# Mutating a minibinder against bacterial PolC-type DNA polymerase III

The starting design is a helical, 94-residue minibinder that lays three of its helices against a portion of bacterial PolC-type DNA polymerase III.

Target sequence: MDTTFTAIDFETANPQGWSICQVGLVRYEAGVIVKEINFLVQPPDNYYWSNFIAIHGITPWHTVEAPVFSNVWAHIEPYIREQIVVAHNGLSFDFPVLTKTLTYYSIEAPDYVKKDTCRIYKKNLAALCTMHNIPLNHHDALSDARACGELYLRYLRGG

Starting binder sequence: DENREKLIKAKEKLFDMLWDGDGDKEELIKFLEVIKEILKEMAEENKDNPKKVKELEELIELVDEIIEQLKNDDDFFDFKIYLLYKGLEVLASQ

All structures and binding outcomes here are computational estimates, and none has been measured.

Binder helix 4 places Phe79, Tyr82 and Leu83 around target Phe93, while its Lys86 forms a salt bridge with target Glu11. Helix 3 runs along target Trp49, Ser50 and Asn51. On helix 1, Phe15 meets target Lys123 and Asn124, and Trp19 meets target Cys118 and Arg119. Each mutant is built from the best design so far, and mutations always refer to binder residues.

## Val90→Tyr

Computed against the starting design, Val90→Tyr is positive for binding. Valine at this helix 4 position touches only target Ile55, whereas tyrosine also reaches Ala54. The larger ring probably covers more of this nonpolar patch. Tyr90 is carried forward.

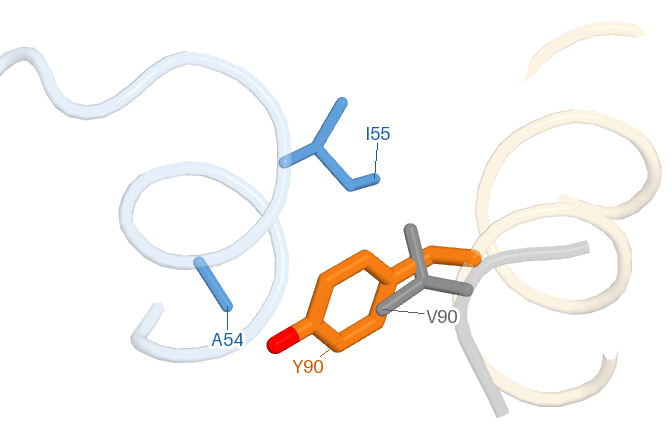
Val90→Tyr, with the old side chain in gray, the new one in orange, and target Ala54 and Ile55 in blue. The close-ups each come from a single predicted structure, whose polar contacts are dashed; the text goes by what most predictions agree on, which may be fewer bonds.

## Leu83→Gln

The Leu83→Gln mutant is predicted to perform better than the best design so far. Glutamine keeps leucine's packing against target Pro15, Phe52 and Phe93, and adds hydrogen bonds to target Thr12 and the Asn14 backbone. This apparently greasy site beside helix 4 thus offers polar partners that an amide can satisfy, which likely explains the gain. Elsewhere, binder Phe79 gains a backbone hydrogen bond with target Ser92, and binder Leu62 leaves target Trp49. Gln83 is kept.

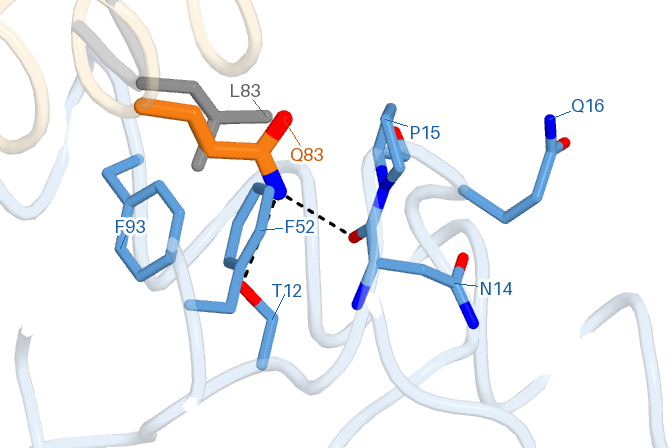
Leu83→Gln among target Thr12, Asn14, Pro15, Phe52 and Phe93.

## Lys54→Ile, Phe79→Arg and Tyr85→Phe

These mutations leave the binder's modelled hold far looser than that of the best design so far. The mutant cannot be placed reliably, so only the old contacts offer clues. Binder Lys54 and Tyr85 merely graze the target, but Phe79 rests on target Gly17, Phe93 and Val97. A charged arginine in that nonpolar patch is a plausible culprit, though it is not tested alone. All three are dropped.

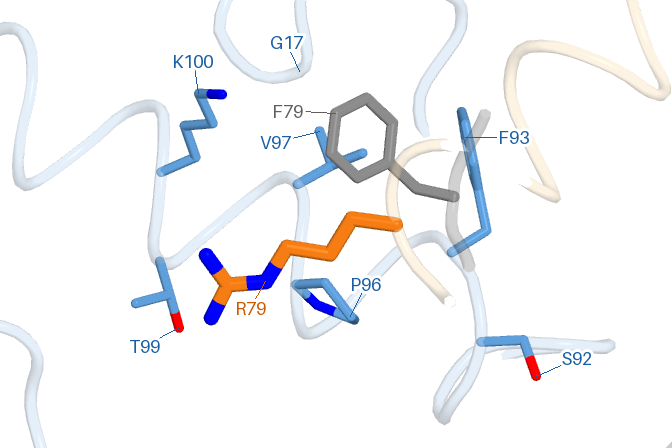
Phe79→Arg near target Gly17, Ser92, Phe93 and Val97.

## Glu58→Met and Gly87→Phe

This mutant is expected to bind far more weakly than the best design so far. On helix 3, Glu58 hydrogen-bonds to target Asn51 and to the backbone of Ser50 and Asn51, whereas methionine offers only packing. On helix 4, Phe87 gains contact with target Asn51, Phe52 and Ile55. Meanwhile, binder Leu59 and Glu61 lose contacts, and Gln83 loses its bond to target Thr12. Missing hydrogen bonds, crowding by the new ring, or both could be responsible. Neither mutation is kept.

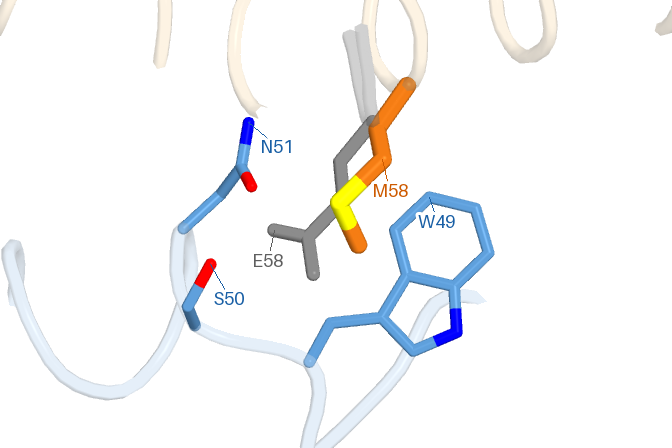
Glu58→Met beside target Trp49, Ser50 and Asn51.

## Phe76→Trp and Gln83→Val

The prediction for this pair is a large impairment. In a binder loop, Phe76 touches target Lys100, but tryptophan finds no stable partner. Binder Val83 still meets target Phe52 and Phe93, yet loses Pro15 and both hydrogen bonds. That fits the idea that position 83 benefits from reach and polarity, although the loop mutation may contribute. Both are discarded.

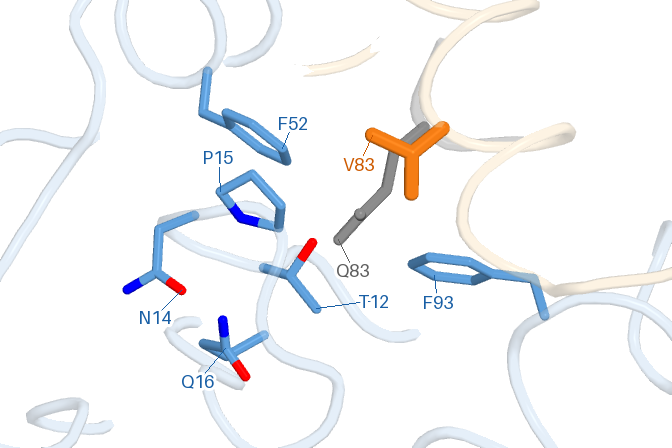
Gln83→Val among target Thr12, Asn14, Pro15, Phe52 and Phe93.

## Phe79→Ile and Lys86→Arg

On this prediction, Phe79→Ile with Lys86→Arg would make binding stronger. Isoleucine keeps the packing against target Gly17, Phe93 and Val97 and adds Pro96. Binder Lys86, by this stage, only leans on target His139. Arginine hydrogen-bonds to that histidine, forms a salt bridge with target Glu11 and touches target Ile55. Its broad guanidinium group can serve several partners at once, but either helix 4 mutation could supply the gain. Both are carried forward.

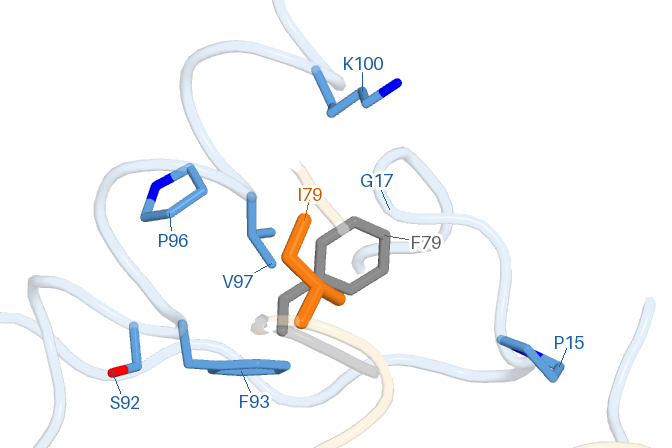
Phe79→Ile near target Gly17, Phe93, Pro96 and Val97.

## Glu58→Asp, Tyr85→Ala and Glu89→Tyr

Computed against the best design so far, this trio is strongly negative for binding. No trustworthy arrangement of the complex emerges. Binder Tyr85 and Glu89 only brush target Asn124 and His139, respectively, so suspicion falls on shortening the hydrogen-bonding Glu58, though the effects cannot be separated. None is retained.

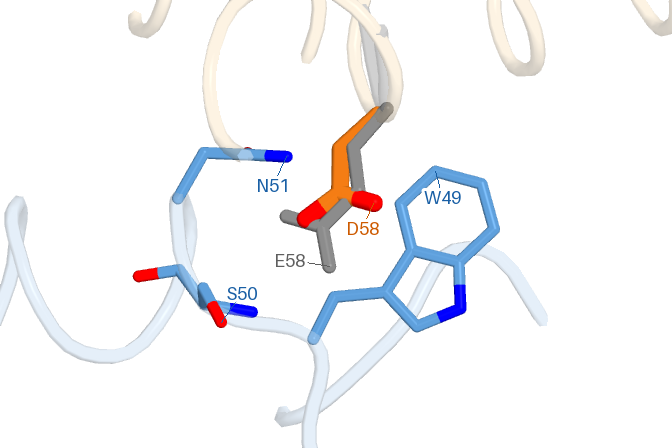
Glu58→Asp, overlaid on the earlier design's pose, beside target Trp49, Ser50 and Asn51.

## Leu18→Asn, Glu58→Ser and Phe76→Arg

This mutant is predicted to perform far worse than the best design so far, and its position on the target is uncertain. Beforehand, the binder's Leu18 backbone bonds to target Ser92, and its Phe76 lies against target Pro96 and Lys100. Serine may be too short to reproduce Glu58's hydrogen bonds, and asparagine, a poor helix former, may unsettle helix 1. The mutant is set aside.

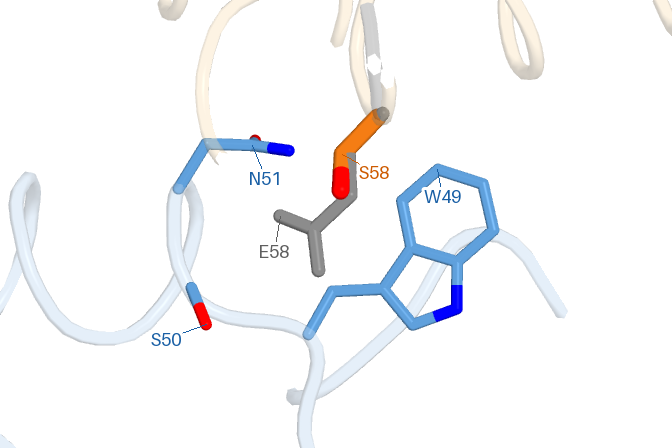
Glu58→Ser, overlaid on the earlier design's pose, near target Trp49, Ser50 and Asn51.

## Trp19→Ala

Trp19→Ala leaves the modelled hold about as it was. Alanine still touches target Lys122 and adds a backbone hydrogen bond to it. Binder Asp20 gains a salt bridge with the same lysine, and the Leu18 backbone switches from target Ser92 to Arg119. These helix 1 adjustments may offset the missing ring. The mutant is not adopted.

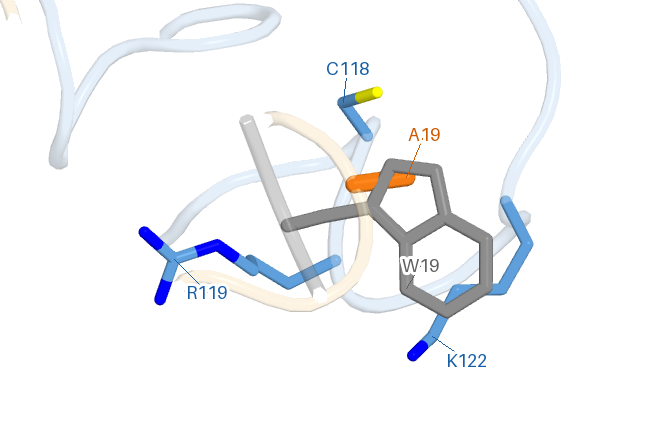
Trp19→Ala beside target Cys118, Arg119 and Lys122.

## Glu55→Lys and Phe76→Pro

This mutant is expected to bind on par with the best design so far. On helix 3, Lys55 keeps glutamate's contacts with target Ser50 and Asn51 and adds a backbone hydrogen bond to the latter. Binder Pro76 gives up target Pro96 and Lys100. Unless the effects cancel, neither the negative charge nor the ring seems essential. Neither mutation is kept.

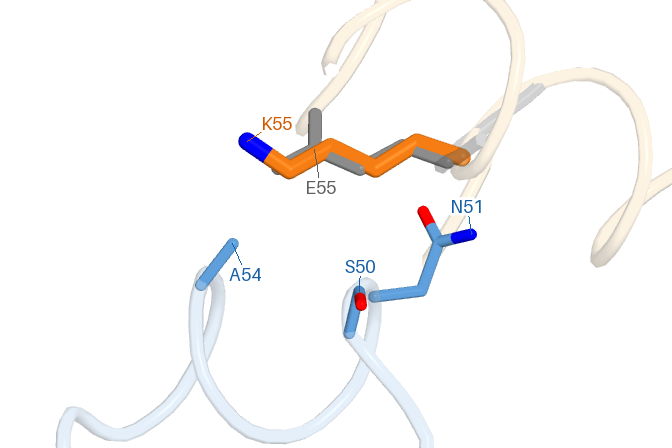
Glu55→Lys near target Ser50, Asn51 and Ala54.

## Trp19→Ala, Glu55→Leu and Glu65→Met

The prediction for this combination is an improvement. Binder Ala19 reproduces the contacts around target Lys122. Leu55 keeps the packing against target Ser50 and Asn51, while Met65 settles onto target Pro15 and Trp49, which glutamate scarcely reaches. A flexible nonpolar chain suits those two rings. Since Trp19→Ala alone is neutral, the helix 3 pair probably matters, though their shares are unknown. All three are carried forward.

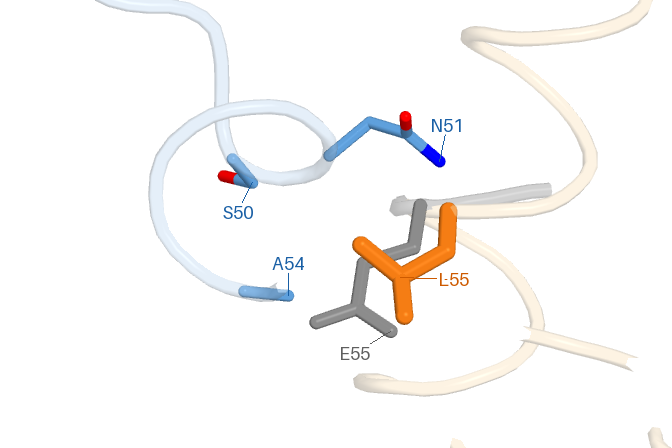
Glu55→Leu near target Ser50, Asn51 and Ala54.

## Asp1→Ser, Lys11→Ala and Ile66→Met

On this prediction, these mutations would make binding essentially no different. They sit at the binder's N-terminus, in helix 1 and in helix 3, without lasting target contact before or after. Binder Phe76 loses target Pro96, Thr99 and Lys100, again suggesting that its packing adds little. The mutations are dropped.

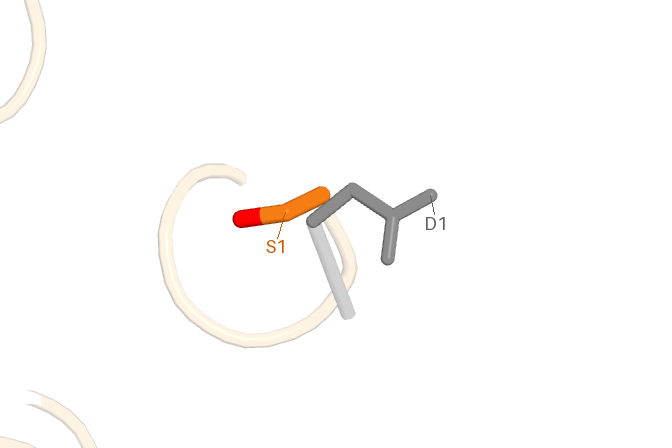
Asp1→Ser, with no target residue close enough to draw.

## Asp78→Gly

Computed against the best design so far, Asp78→Gly is flat for binding. Removing this helix 4 side chain nearly erases its contact with target Ser92, so that contact appears dispensable. Asp78 stays.

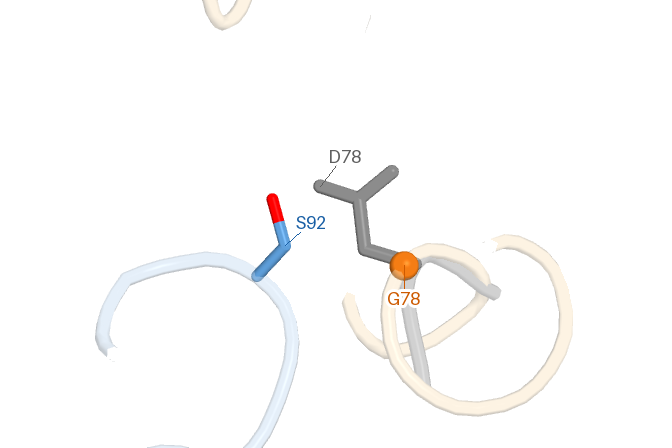
Asp78→Gly beside target Ser92.

## Ala19→Trp, Leu62→Tyr and Tyr90→Met

This mutant is predicted to perform far worse than the best design so far. The restored tryptophan only skims the target, and binder positions 19 and 20 lose their links to target Lys122. Binder Tyr62 adds target Trp49 and Phe52 to its Pro15 contact, and Met90 adds target Asn51, but Ile79 loses its backbone bond with target Ser92. The new bulk may shift the binder's seating, although the contacts single out no cause. None is kept.

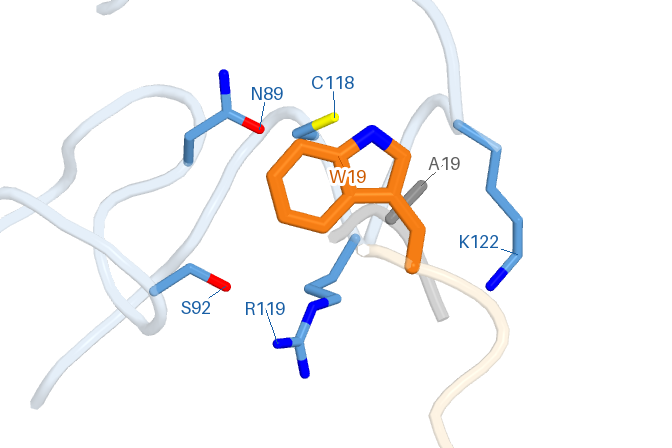
Ala19→Trp near target Ser92, Cys118, Arg119 and Lys122.

## Gly87→Met

Gly87→Met leaves the modelled hold much as it was. Glycine hardly meets the target, whereas methionine lies against its Asn51, Phe52 and Ile55, and binder Leu62 regains target Trp49. The contacts do not explain why this brings no gain, but position 87 evidently has room for a flexible side chain. Gly87 stays.

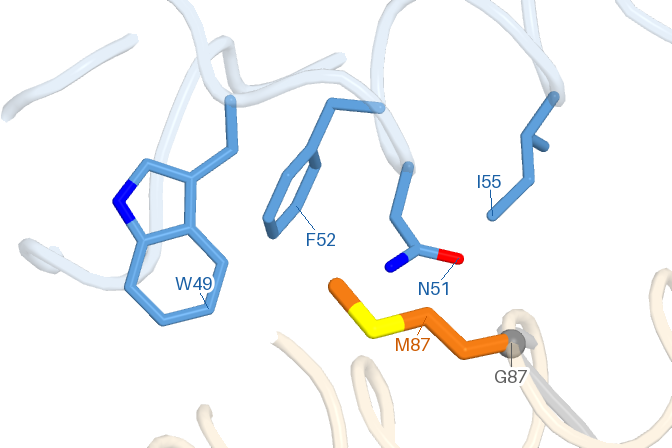
Gly87→Met among target Trp49, Asn51, Phe52 and Ile55.

## Leu59→Gln and Gly87→Met

This pair is expected to bind about as well as the best design so far. On helix 3, Gln59 trades packing against target Asn51 for a hydrogen bond to it, while Met87 touches target Asn51 and Phe52. The new bond may only repay the lost packing and the cost of shedding water. Neither is adopted.

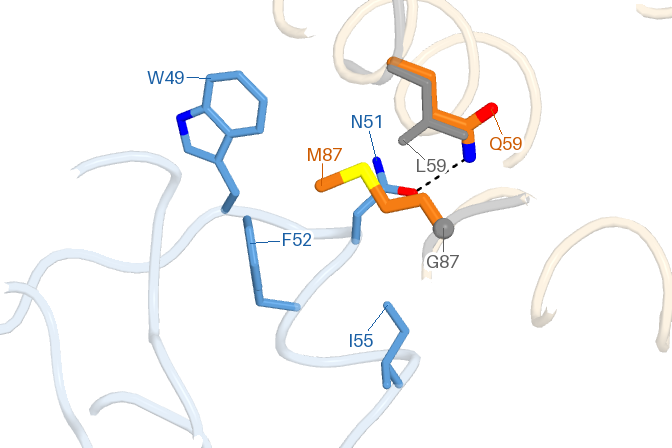
Leu59→Gln and Gly87→Met with target Trp49, Asn51, Phe52 and Ile55.

## Asp20→Glu

The prediction for Asp20→Glu is a probable wash. Both acids form the salt bridge from helix 1 to target Lys122, whose flexibility presumably accommodates either length. Asp20 stays.

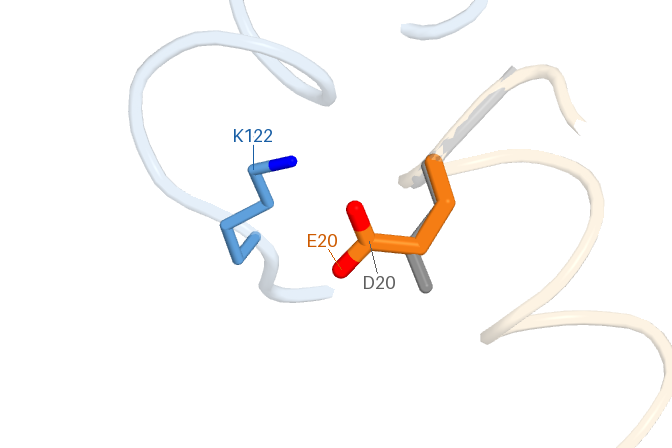
Asp20→Glu beside target Lys122.

## Glu58→Asp, Phe76→Ile and Tyr82→Leu

On this prediction, these mutations would make binding weaker. Binder Asp58 keeps the hydrogen bonds to the target backbone but stops packing against Ser50. Binder Ile76 loses steady contact, while Leu82 still meets target Asn89 and Phe93. Helix 1 also loses its backbone bonds to target Arg119 and Lys122. Since aspartate can preserve the bonds at position 58, the decline may reflect several scattered losses. The mutant is dropped.

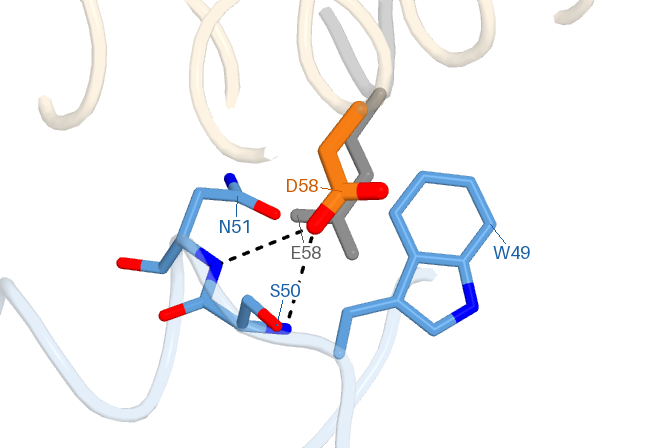
Glu58→Asp beside target Trp49, Ser50 and Asn51.

## The final design and what the target wants

The overall best design carries Trp19→Ala, Glu55→Leu, Glu65→Met, Phe79→Ile, Leu83→Gln, Lys86→Arg and Val90→Tyr. It is predicted to bind far better than the starting design, with a confidently modelled interface.

Final binder sequence: DENREKLIKAKEKLFDMLADGDGDKEELIKFLEVIKEILKEMAEENKDNPKKVKLLEELIELVDMIIEQLKNDDDFFDIKIYQLYRGLEYLASQ

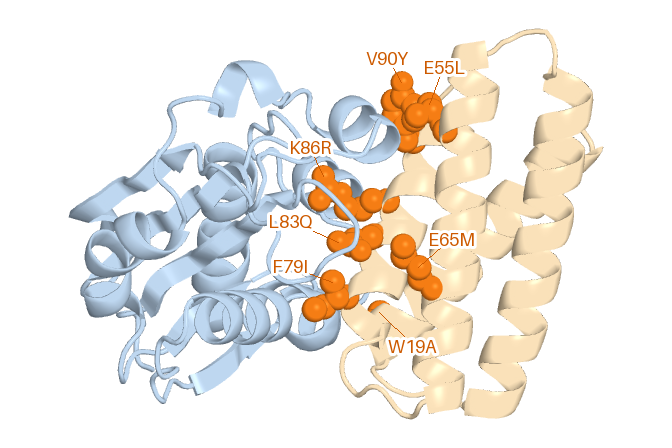
The final complex, with the target in pale blue, the binder in pale orange and side chains that differ from the start as orange spheres.

The predictions favor a helix 4 that combines nonpolar packing with well-placed polar groups. The clearest evidence supports an amide at binder position 83, reaching target Thr12 and Asn14, and tyrosine at 90, covering target Ala54 and Ile55. Supported as a pair are a branched hydrophobic residue at 79, against target Phe93, Pro96 and Val97, and arginine at 86, engaging target Glu11 and His139.

On helix 3, they favor nonpolar residues at 55 and 65, with Glu58 retained against target Ser50 and Asn51. Every mutant replacing Glu58 fares worse, though none changes it alone. On helix 1, alanine suffices at 19, and either acid at 20 pairs with target Lys122.

The predictions discourage combinations that put charge at 79, a short nonpolar residue at 83, or aromatic rings at 62 or 87. Binder positions 76 and 78 appear to contribute little, and extra contact, as with methionine at 87, does not by itself improve predicted binding.